# Reviewing a minibinder against a TIGR02301 family protein

This site asks a binder to cover hydrophobic patches on several helices while accommodating the arginines and acidic side chains scattered between them. The target is a TIGR02301 family protein from Pseudomonadota, possibly a single domain of it, and the binder has 70 residues. All structures and outcomes here come from computation, and none has been checked by experiment.

Target sequence: MKRSARKTLSCSKRRNAFLAFALAVGTLGLAANTGMAASDVKPYDDRLLRLSEILGAIHYLRELCGANEGQYWRDRMRDLMDAEGSSALRRAKLTRAFNQGYRSYSRTYNTCSPSAQTAITRFLSEGSSLSEGLLKAFP

Starting binder: MADLTPEEQARRIAEANPIPFGDVEEVLHDPNADLSPEERRARLRRFLRRFRRLLRLAAENPEGLSPEDD

Backbone model:
């Protein structure tokens, strides 16, 4: 007794990428933007960071050149930080910039050379210009 | 994965760069936390006017500023 089985398979269609939306999901309003840290970023932050860096550089270079000002420029950095530093993170970033400016110039200049004196002049001029520009940004 | 809060980030930044401005609690503490945004802006503007003058005085006085030059 021989049984011959014939199998017929219907070819299935390949499923294409399903771009069909089964249900109209009501248009999702944009996810609420979490503004947690957004209030800590201000359009003048780069200028404040540069001003802090300049203060640090001046703090080192003027002492190197015999101004004997002690903590004068560090105390001015505290005044800036207390006036603008509305969060611990902002305060930390401003003081980091000050310390970086100080340390960068302490690694580069060991004597009150003509180039050190030129750097002081340039930093005092840039700091004055930055302060002027920042005043214009605060109507 | 330890995501830091803004306060934890601030502490790590202050601790990593302590010199010459290095008292971590001085760095992190805002003595003006109770001021309004308008009062803060006024303080910053007063600082900037004074500081601009001070930088000009420093340029004229390479031998150093006295406390009375402030």
């Amino acid at each position: 007794m021989k049984r011959s089985a014939r199998k017929t398979l219907s070819c299935s269609k390949r499923r294409n990428a399903f771009l069909a939306f089964a249900l109209a999901v009501g248009t999702l309003g944009l996810a609420a933007n979490t503004g947690m840290a957004a209030s800590d970023v201000k359009p003048y932050d780069d200028r404040l960071l540069r001003l802090s860096e300049i203060l640090g550089a001046i703090h080192y270079l003027r002492e190197l050149c015999g101004a004997n000002e002690g903590q004068y420029w560090r105390d001015r950095m505290r005044d800036l930080m207390d006036a603008e530093g509305s969060s611990a993170l902002r305060r930390a970033k401003l003081t980091r910039a000050f310390n970086q400016g100080y340390r960068s110039y302490s690694r580069t200049y060991n004597t009150c050379s003509p180039s050190a004196q030129t750097a002081i002049t340039r930093f005092l001029s840039e700091g004055s210009s930055l302060s002027e520009g920042l005043l214009k940004a605060f109507p | 994965m330890a995501d830091l809060t803004p306060e934890e980030q601030a502490r790590r930044i202050a601790e990593a760069n302590p010199i010459p401005f290095g008292d971590v609690e001085e760095v992190l503490h805002d003595p003006n936390a109770d001021l309004s945004p308008e009062e803060r802006r006024a303080r910053l503007r007063r600082f900037l006017r004074r500081f601009r003058r001070l930088l000009r005085l420093a340029a004229e006085n390479p031998e150093g500023l006295s406390p009375e030059d402030d």

The binder reaches the target mainly through its second and third helices and nearby loops. Each step makes replacements in the baseline, the best binder so far, and is compared with it.

## 1. Glutamate 26 to proline

Glu26, in the binder's second helix, forms salt bridges with the target's Arg74 and Arg78 and a backbone hydrogen bond with its Arg91. The proline variant is flagged as probably looser than the baseline. Pro26 makes no steady contact, and neighboring Val27 loses its hydrogen bond to Arg91. Losing the charge and constraining the backbone could both contribute.

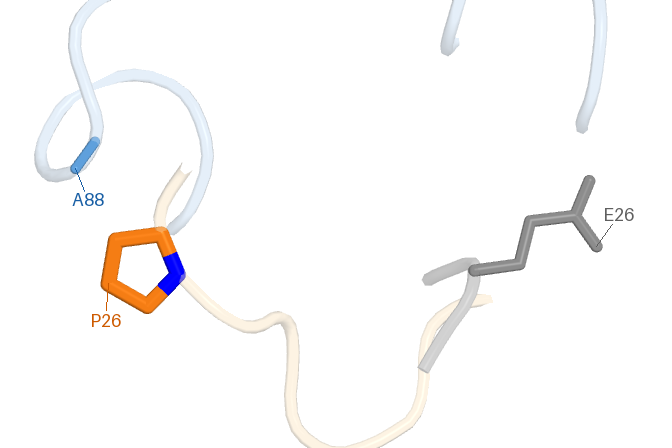
Glutamate 26 to proline near target Ala88, with the old binder overlaid on the new pose, the old side chain gray, the new one orange and target residues blue. Throughout, dashed lines are the polar contacts of just the one model drawn; some don't hold up in repeat predictions, and the text doesn't count them.

## 2. Proline 6 to alanine and arginine 45 to alanine

Pro6, in the first helix, has no steady target contact. Arg45, in the third, rests against the target's Leu135 and Phe138 and hydrogen-bonds to their backbone. Predicted binding after both replacements remains comparable, and the baseline stays. Ala6 only grazes target Leu89, and Ala45 only grazes Leu135, suggesting that the arginine's contacts are dispensable here.

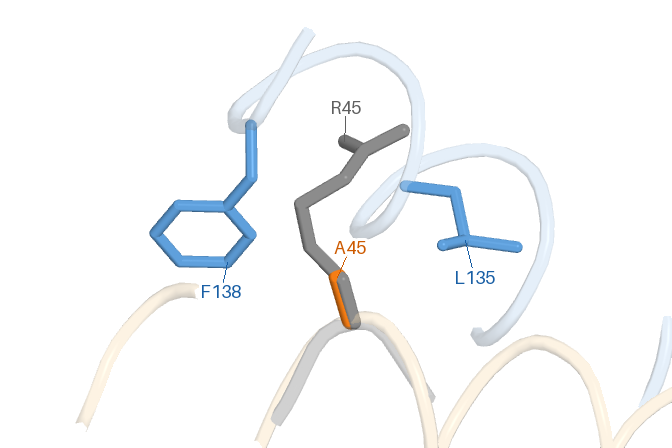
Arginine 45 to alanine, with target Leu135 and Phe138.

## 3. Arginine 50 to phenylalanine

The third helix places Arg50 near a like charge, the target's Arg76. It would seem that phenylalanine leaves predicted affinity lower. The ring packs against Arg76, while binder Leu28 loses touch with target Ala88. Removing an apparent repulsion is not enough, perhaps because the acidic target Asp79 nearby suits arginine.

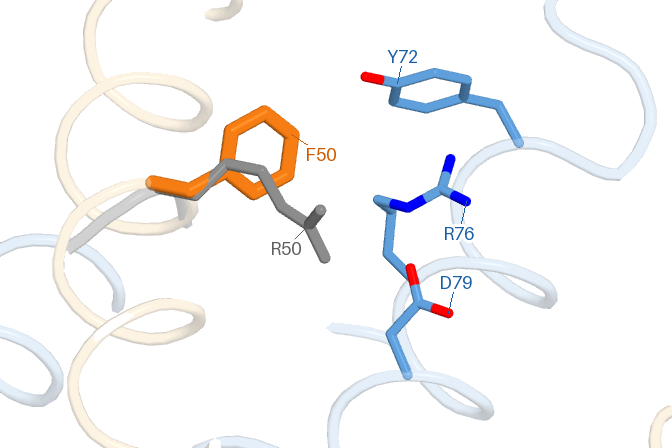
Arginine 50 to phenylalanine, with target Tyr72, Arg76 and Asp79.

## 4. Leucine 44 to isoleucine and phenylalanine 51 to leucine

Both sit in the third helix. Leu44 touches the target's Ala83, Glu84 and Phe138, while Phe51 meets the target's Leu51, Leu55 and Trp73. The computed effect of the pair is favorable, and it becomes the baseline. Ile44 keeps the same partners, the new leucine keeps the target's leucines but leaves Trp73, and binder Arg56 gains a hydrogen bond to target Ser128. The helix may seat better, though neither replacement can be credited alone.

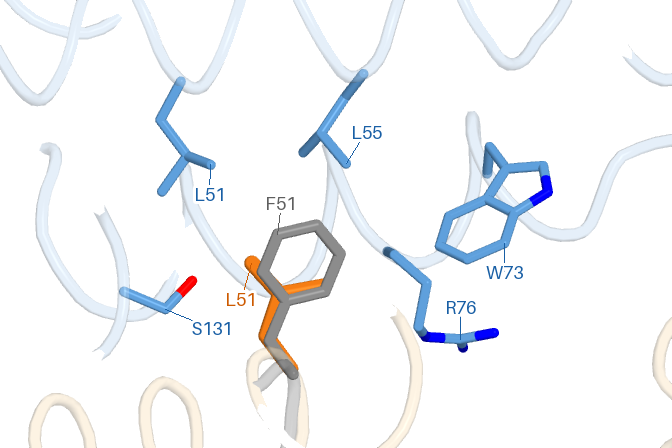
Phenylalanine 51 to leucine, with target Leu51, Leu55, Trp73, Arg76 and Ser131.

## 5. Glycine 64 to isoleucine

Gly64, in the binder's closing loop, brushes the target's Arg62, Ala67 and Glu69. With isoleucine introduced, modelled affinity falls. Ile64 finds no steady partner, and the binder's Arg50 and Arg56 lose their bonds to target Asp79 and Ser128, respectively. The loop may need a backbone shape that glycine allows.

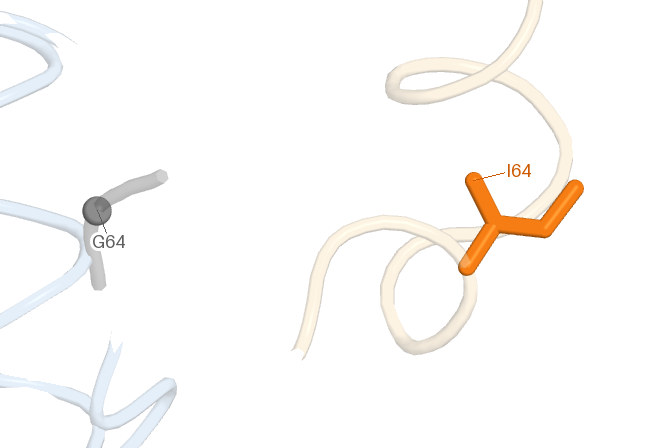
Glycine 64 to isoleucine, with the old binder overlaid on the new pose and no target residue near enough to draw.

## 6. Arginine 49 to glutamate

Arg49, in the third helix, lies against the target's Leu135. The charge reversal is predicted to be binding-neutral and is not kept. Glu49 touches the same leucine, so this contact probably depends on the side chain's carbon stem more than its charge.

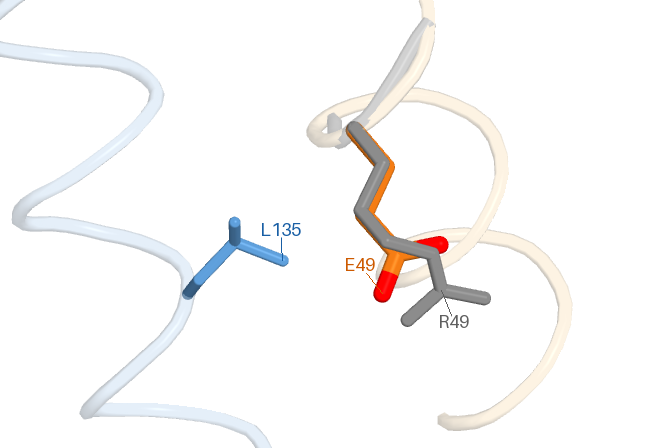
Arginine 49 to glutamate, with target Leu135.

## 7. Alanine 59 to phenylalanine and leucine 65 to lysine

Ala59, late in the third helix, touches the target's Leu124. Leu65, in the following loop, lies against target Tyr72 and Trp73 and makes a backbone hydrogen bond with Glu69. This pair is flagged as probably looser than the baseline. Phe59 adds target Thr121 and Ser125, but Lys65 has no steady partner, and the binder's backbone hydrogen bonds with target Arg62 disappear. Losing the leucine's hold on the aromatic rings is a plausible cause, although the bulky phenylalanine may share responsibility.

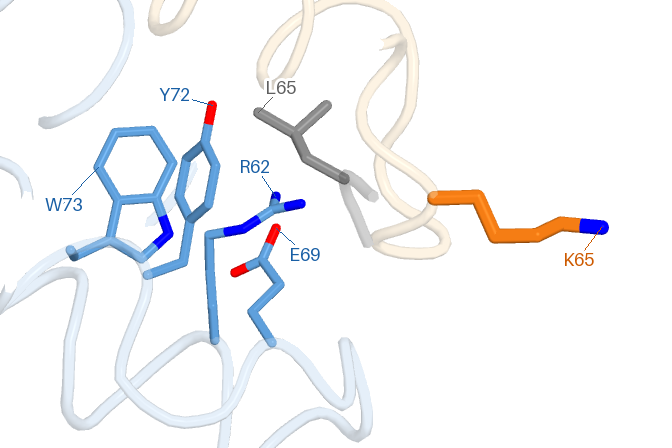
Leucine 65 to lysine, with target Arg62, Glu69, Tyr72 and Trp73.

## 8. Leucine 28 to tryptophan

Leu28, in the second helix, covers the target's Ala88. Modelled binding deteriorates after the replacement. Trp28 hydrogen-bonds to target Asp82 and lies against Ser86 and Arg91, but binder Glu26 loses its salt bridges and backbone hydrogen bond. The large ring appears to win its contacts by displacing more valuable ones.

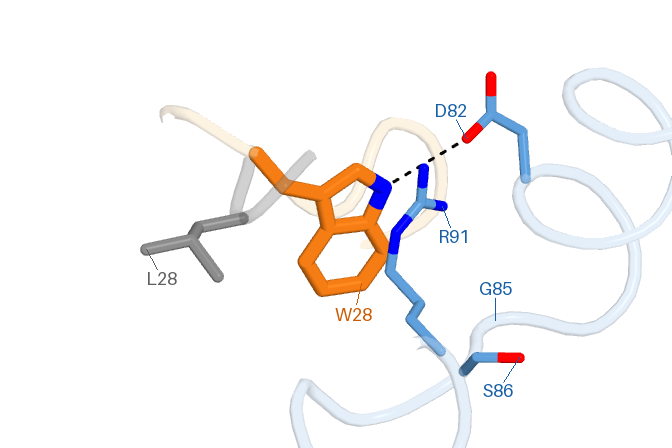
Leucine 28 to tryptophan, with the old binder overlaid on the new pose, beside target Asp82, Gly85, Ser86 and Arg91.

## 9. Isoleucine 44 to tyrosine and leucine 55 to arginine

Along the third helix, Ile44 touches the target's Ala83, Glu84 and Phe138, and binder Leu55 meets the target's Trp73, Gly127 and Ser128. Together the replacements would seem to leave predicted affinity far lower. Tyr44 adds the target's Leu48 and Leu80, but the binder's Arg45 and Leu48 lose Phe138, and Arg55 makes only glancing contacts. Crowding at 44 and a charge in the largely nonpolar space at 55 are both possible causes.

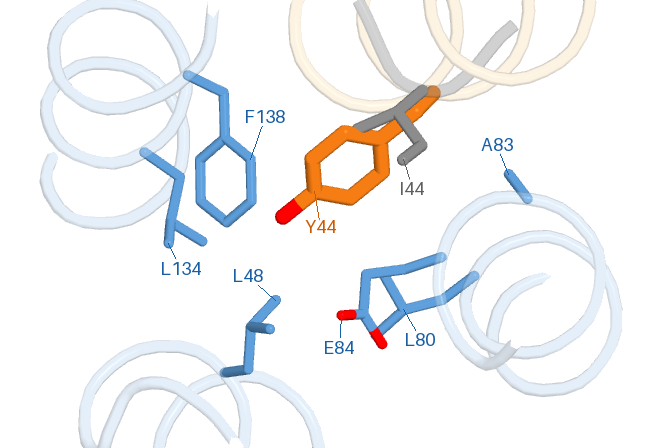
Isoleucine 44 to tyrosine, with target Leu48, Leu80, Ala83, Glu84, Leu134 and Phe138.

## 10. Leucine 55 to methionine

Binder Leu55 again starts against the target's Trp73, Gly127 and Ser128. The computed effect of methionine is favorable, and it joins the baseline. Met55 keeps those partners and also reaches the target's Leu55 and Leu124, while binder Arg52 gains a backbone hydrogen bond with Ser128. A longer, flexible, nonpolar chain probably fills this space more completely.

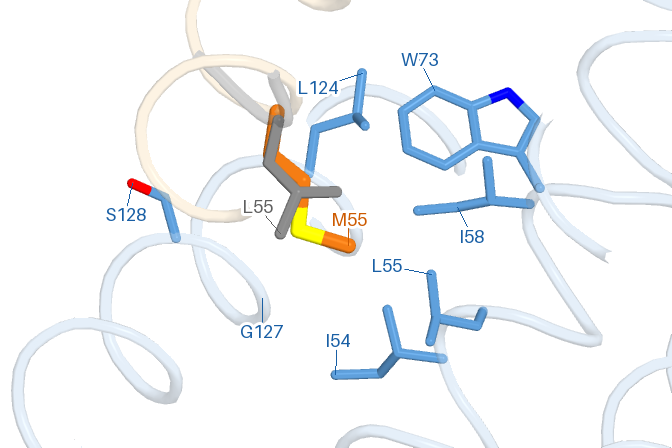
Leucine 55 to methionine, with target Ile54, Leu55, Ile58, Trp73, Leu124, Gly127 and Ser128.

## 11. Histidine 29 to valine

His29, in the loop after the second helix, makes a backbone hydrogen bond with the target's Arg91. With valine introduced, predicted affinity falls. Val29 retains that bond, so the contacts do not explain the result.

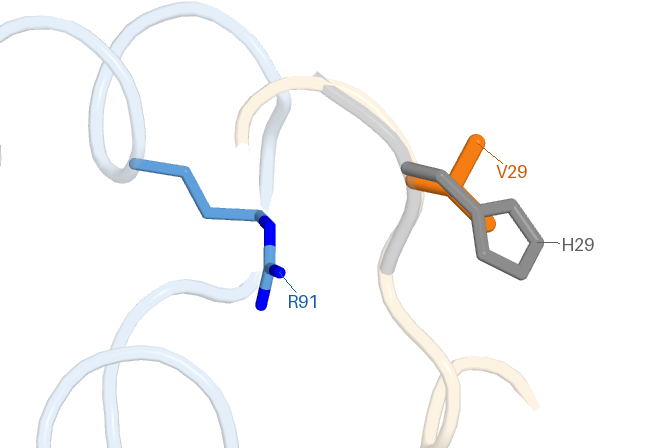
Histidine 29 to valine, with target Arg91.

## 12. Glutamate 26 to alanine

Binder Glu26 still pairs with the target's Arg74 and Arg78 and makes its backbone hydrogen bond with Arg91. Alanine is a predicted loss for binding. Ala26 keeps the backbone bond but has no salt bridges, and binder Phe21 loses its hydrogen bond with target Asn99. Since alanine avoids proline's backbone constraint, the missing carboxylate is the likely common cause.

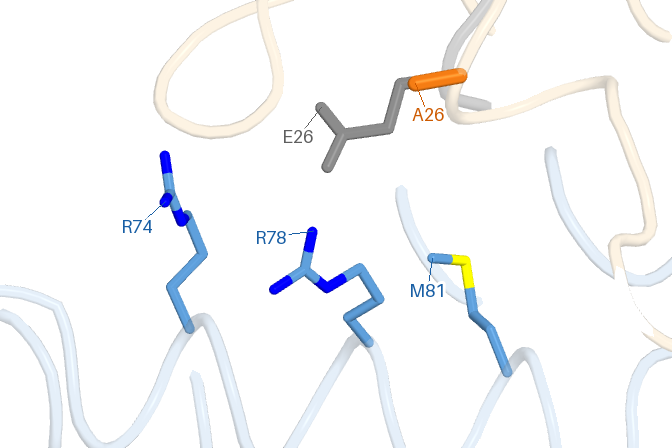
Glutamate 26 to alanine, with target Arg74, Arg78 and Met81.

## 13. Isoleucine 19 to glycine

Ile19, in the loop before the second helix, only skims the target's Asn99. The glycine variant is flagged as probably tighter and becomes the baseline. Gly19 has just light contact with Asn99 and Arg103, but neighboring Pro18 gains a backbone hydrogen bond with target Arg103. Removing a little-used side chain may let the loop settle closer.

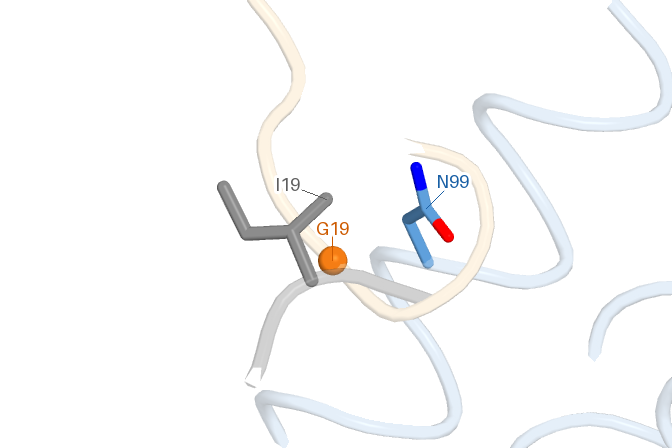
Isoleucine 19 to glycine, with target Asn99.

## 14. Glycine 19 to threonine and phenylalanine 47 to leucine

Gly19 skims the target's Asn99 and Arg103, while Phe47, in the third helix, spans the target's Arg76, Asp79 and Leu80. Predicted binding deteriorates after these replacements. Thr19 makes a backbone hydrogen bond with Asn99, but Pro18 loses its bond with Arg103, and Leu47 no longer reaches Arg76. Either the stiffer loop or the shorter side chain could be responsible.

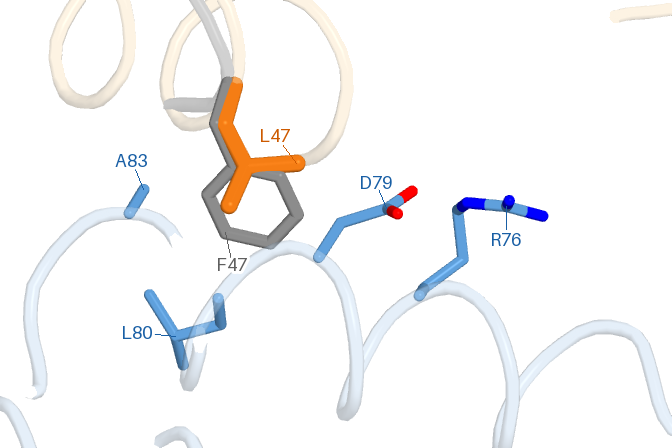
Phenylalanine 47 to leucine, with target Arg76, Asp79, Leu80 and Ala83.

## 15. Phenylalanine 47 to methionine

Here binder Phe47, lying across the target's Arg76, Asp79 and Leu80, is replaced alone. It would seem that methionine leaves predicted affinity where it was, so phenylalanine stays. Met47 keeps the same partners, suggesting that nonpolar reach matters more than an aromatic ring.

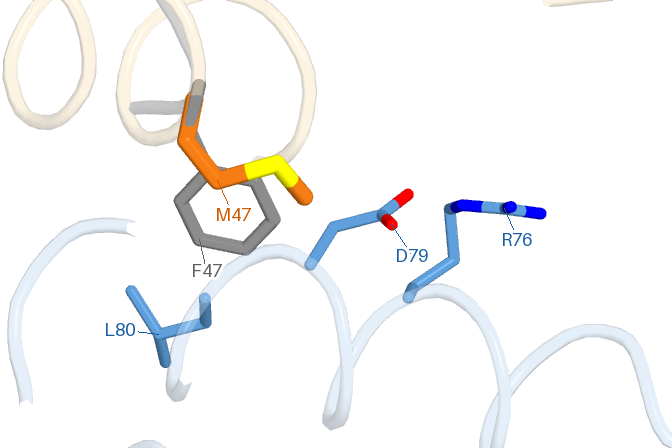
Phenylalanine 47 to methionine, with target Arg76, Asp79 and Leu80.

## 16. Leucine 28 to glutamate

Binder Leu28 still covers the target's Ala88. The computed effect of glutamate is unfavorable. Glu28 touches Ala88 but gains no salt bridge with nearby Arg91, and binder Ala10 loses contact with target Leu89. A carboxylate is probably a poor cover for this small nonpolar patch.

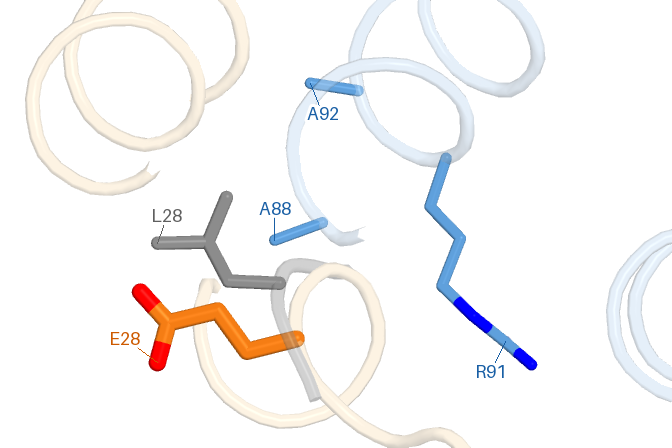
Leucine 28 to glutamate, with target Ala88, Arg91 and Ala92.

## 17. Glutamate 26 to aspartate and methionine 55 to leucine

Binder Glu26 engages the target's Arg74, Arg78 and Arg91, while Met55 touches the target's Leu55, Trp73, Leu124, Gly127 and Ser128. With both replacements introduced, modelled affinity falls. Asp26 keeps only the salt bridge to Arg78, and the restored leucine loses the target's Leu55 and Leu124. Undoing step 10 probably accounts for some of the decline, so the cost of the shorter acid remains uncertain.

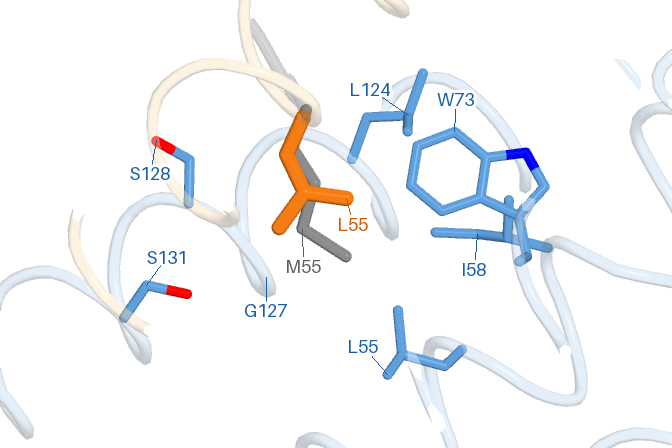
Methionine 55 to leucine, with target Leu55, Ile58, Trp73, Leu124, Gly127, Ser128 and Ser131.

## The resulting design

The best binder comes from step 13 and carries isoleucine 19 to glycine, leucine 44 to isoleucine, phenylalanine 51 to leucine and leucine 55 to methionine. It is predicted to bind far better than the starting design, with a confidently modelled interface.

Final binder: MADLTPEEQARRIAEANPGPFGDVEEVLHDPNADLSPEERRARIRRFLRRLRRLMRLAAENPEGLSPEDD

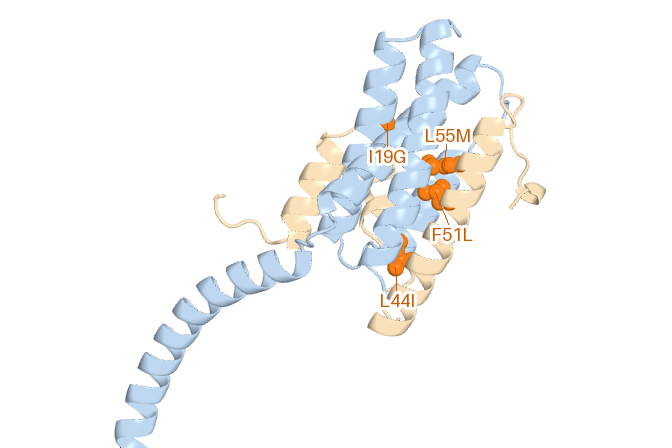
The whole final complex, with the target pale blue, the binder pale orange and side chains that differ from the start as orange spheres.

## What this target wants

The predictions favor a third helix with a nonpolar face of carefully sized side chains: isoleucine at binder position 44 together with leucine at 51, phenylalanine or methionine at 47, and methionine at 55 reaching the target's Leu55 and Leu124. Positions 45 and 49 appear more tolerant.

Elsewhere they favor Glu26 against the target's Arg74 and Arg78, a compact nonpolar Leu28 over target Ala88, and glycine at loop positions 19 and 64. The binder's His29 and Arg50 are worth keeping, as probably is Leu65 against target Tyr72 and Trp73. Binder Phe21 packs broadly around target Met77, Met81 and Phe98, but is never varied.

The models argue against removing the acid at 26, placing a large ring or an acid at 28, and stiffening the glycine loops. Charges at 55 and 65 and aromatic rings at 44 and 59 are also suspect, though each appears only in a paired replacement. Added contacts seem to help only when the neighboring interactions survive.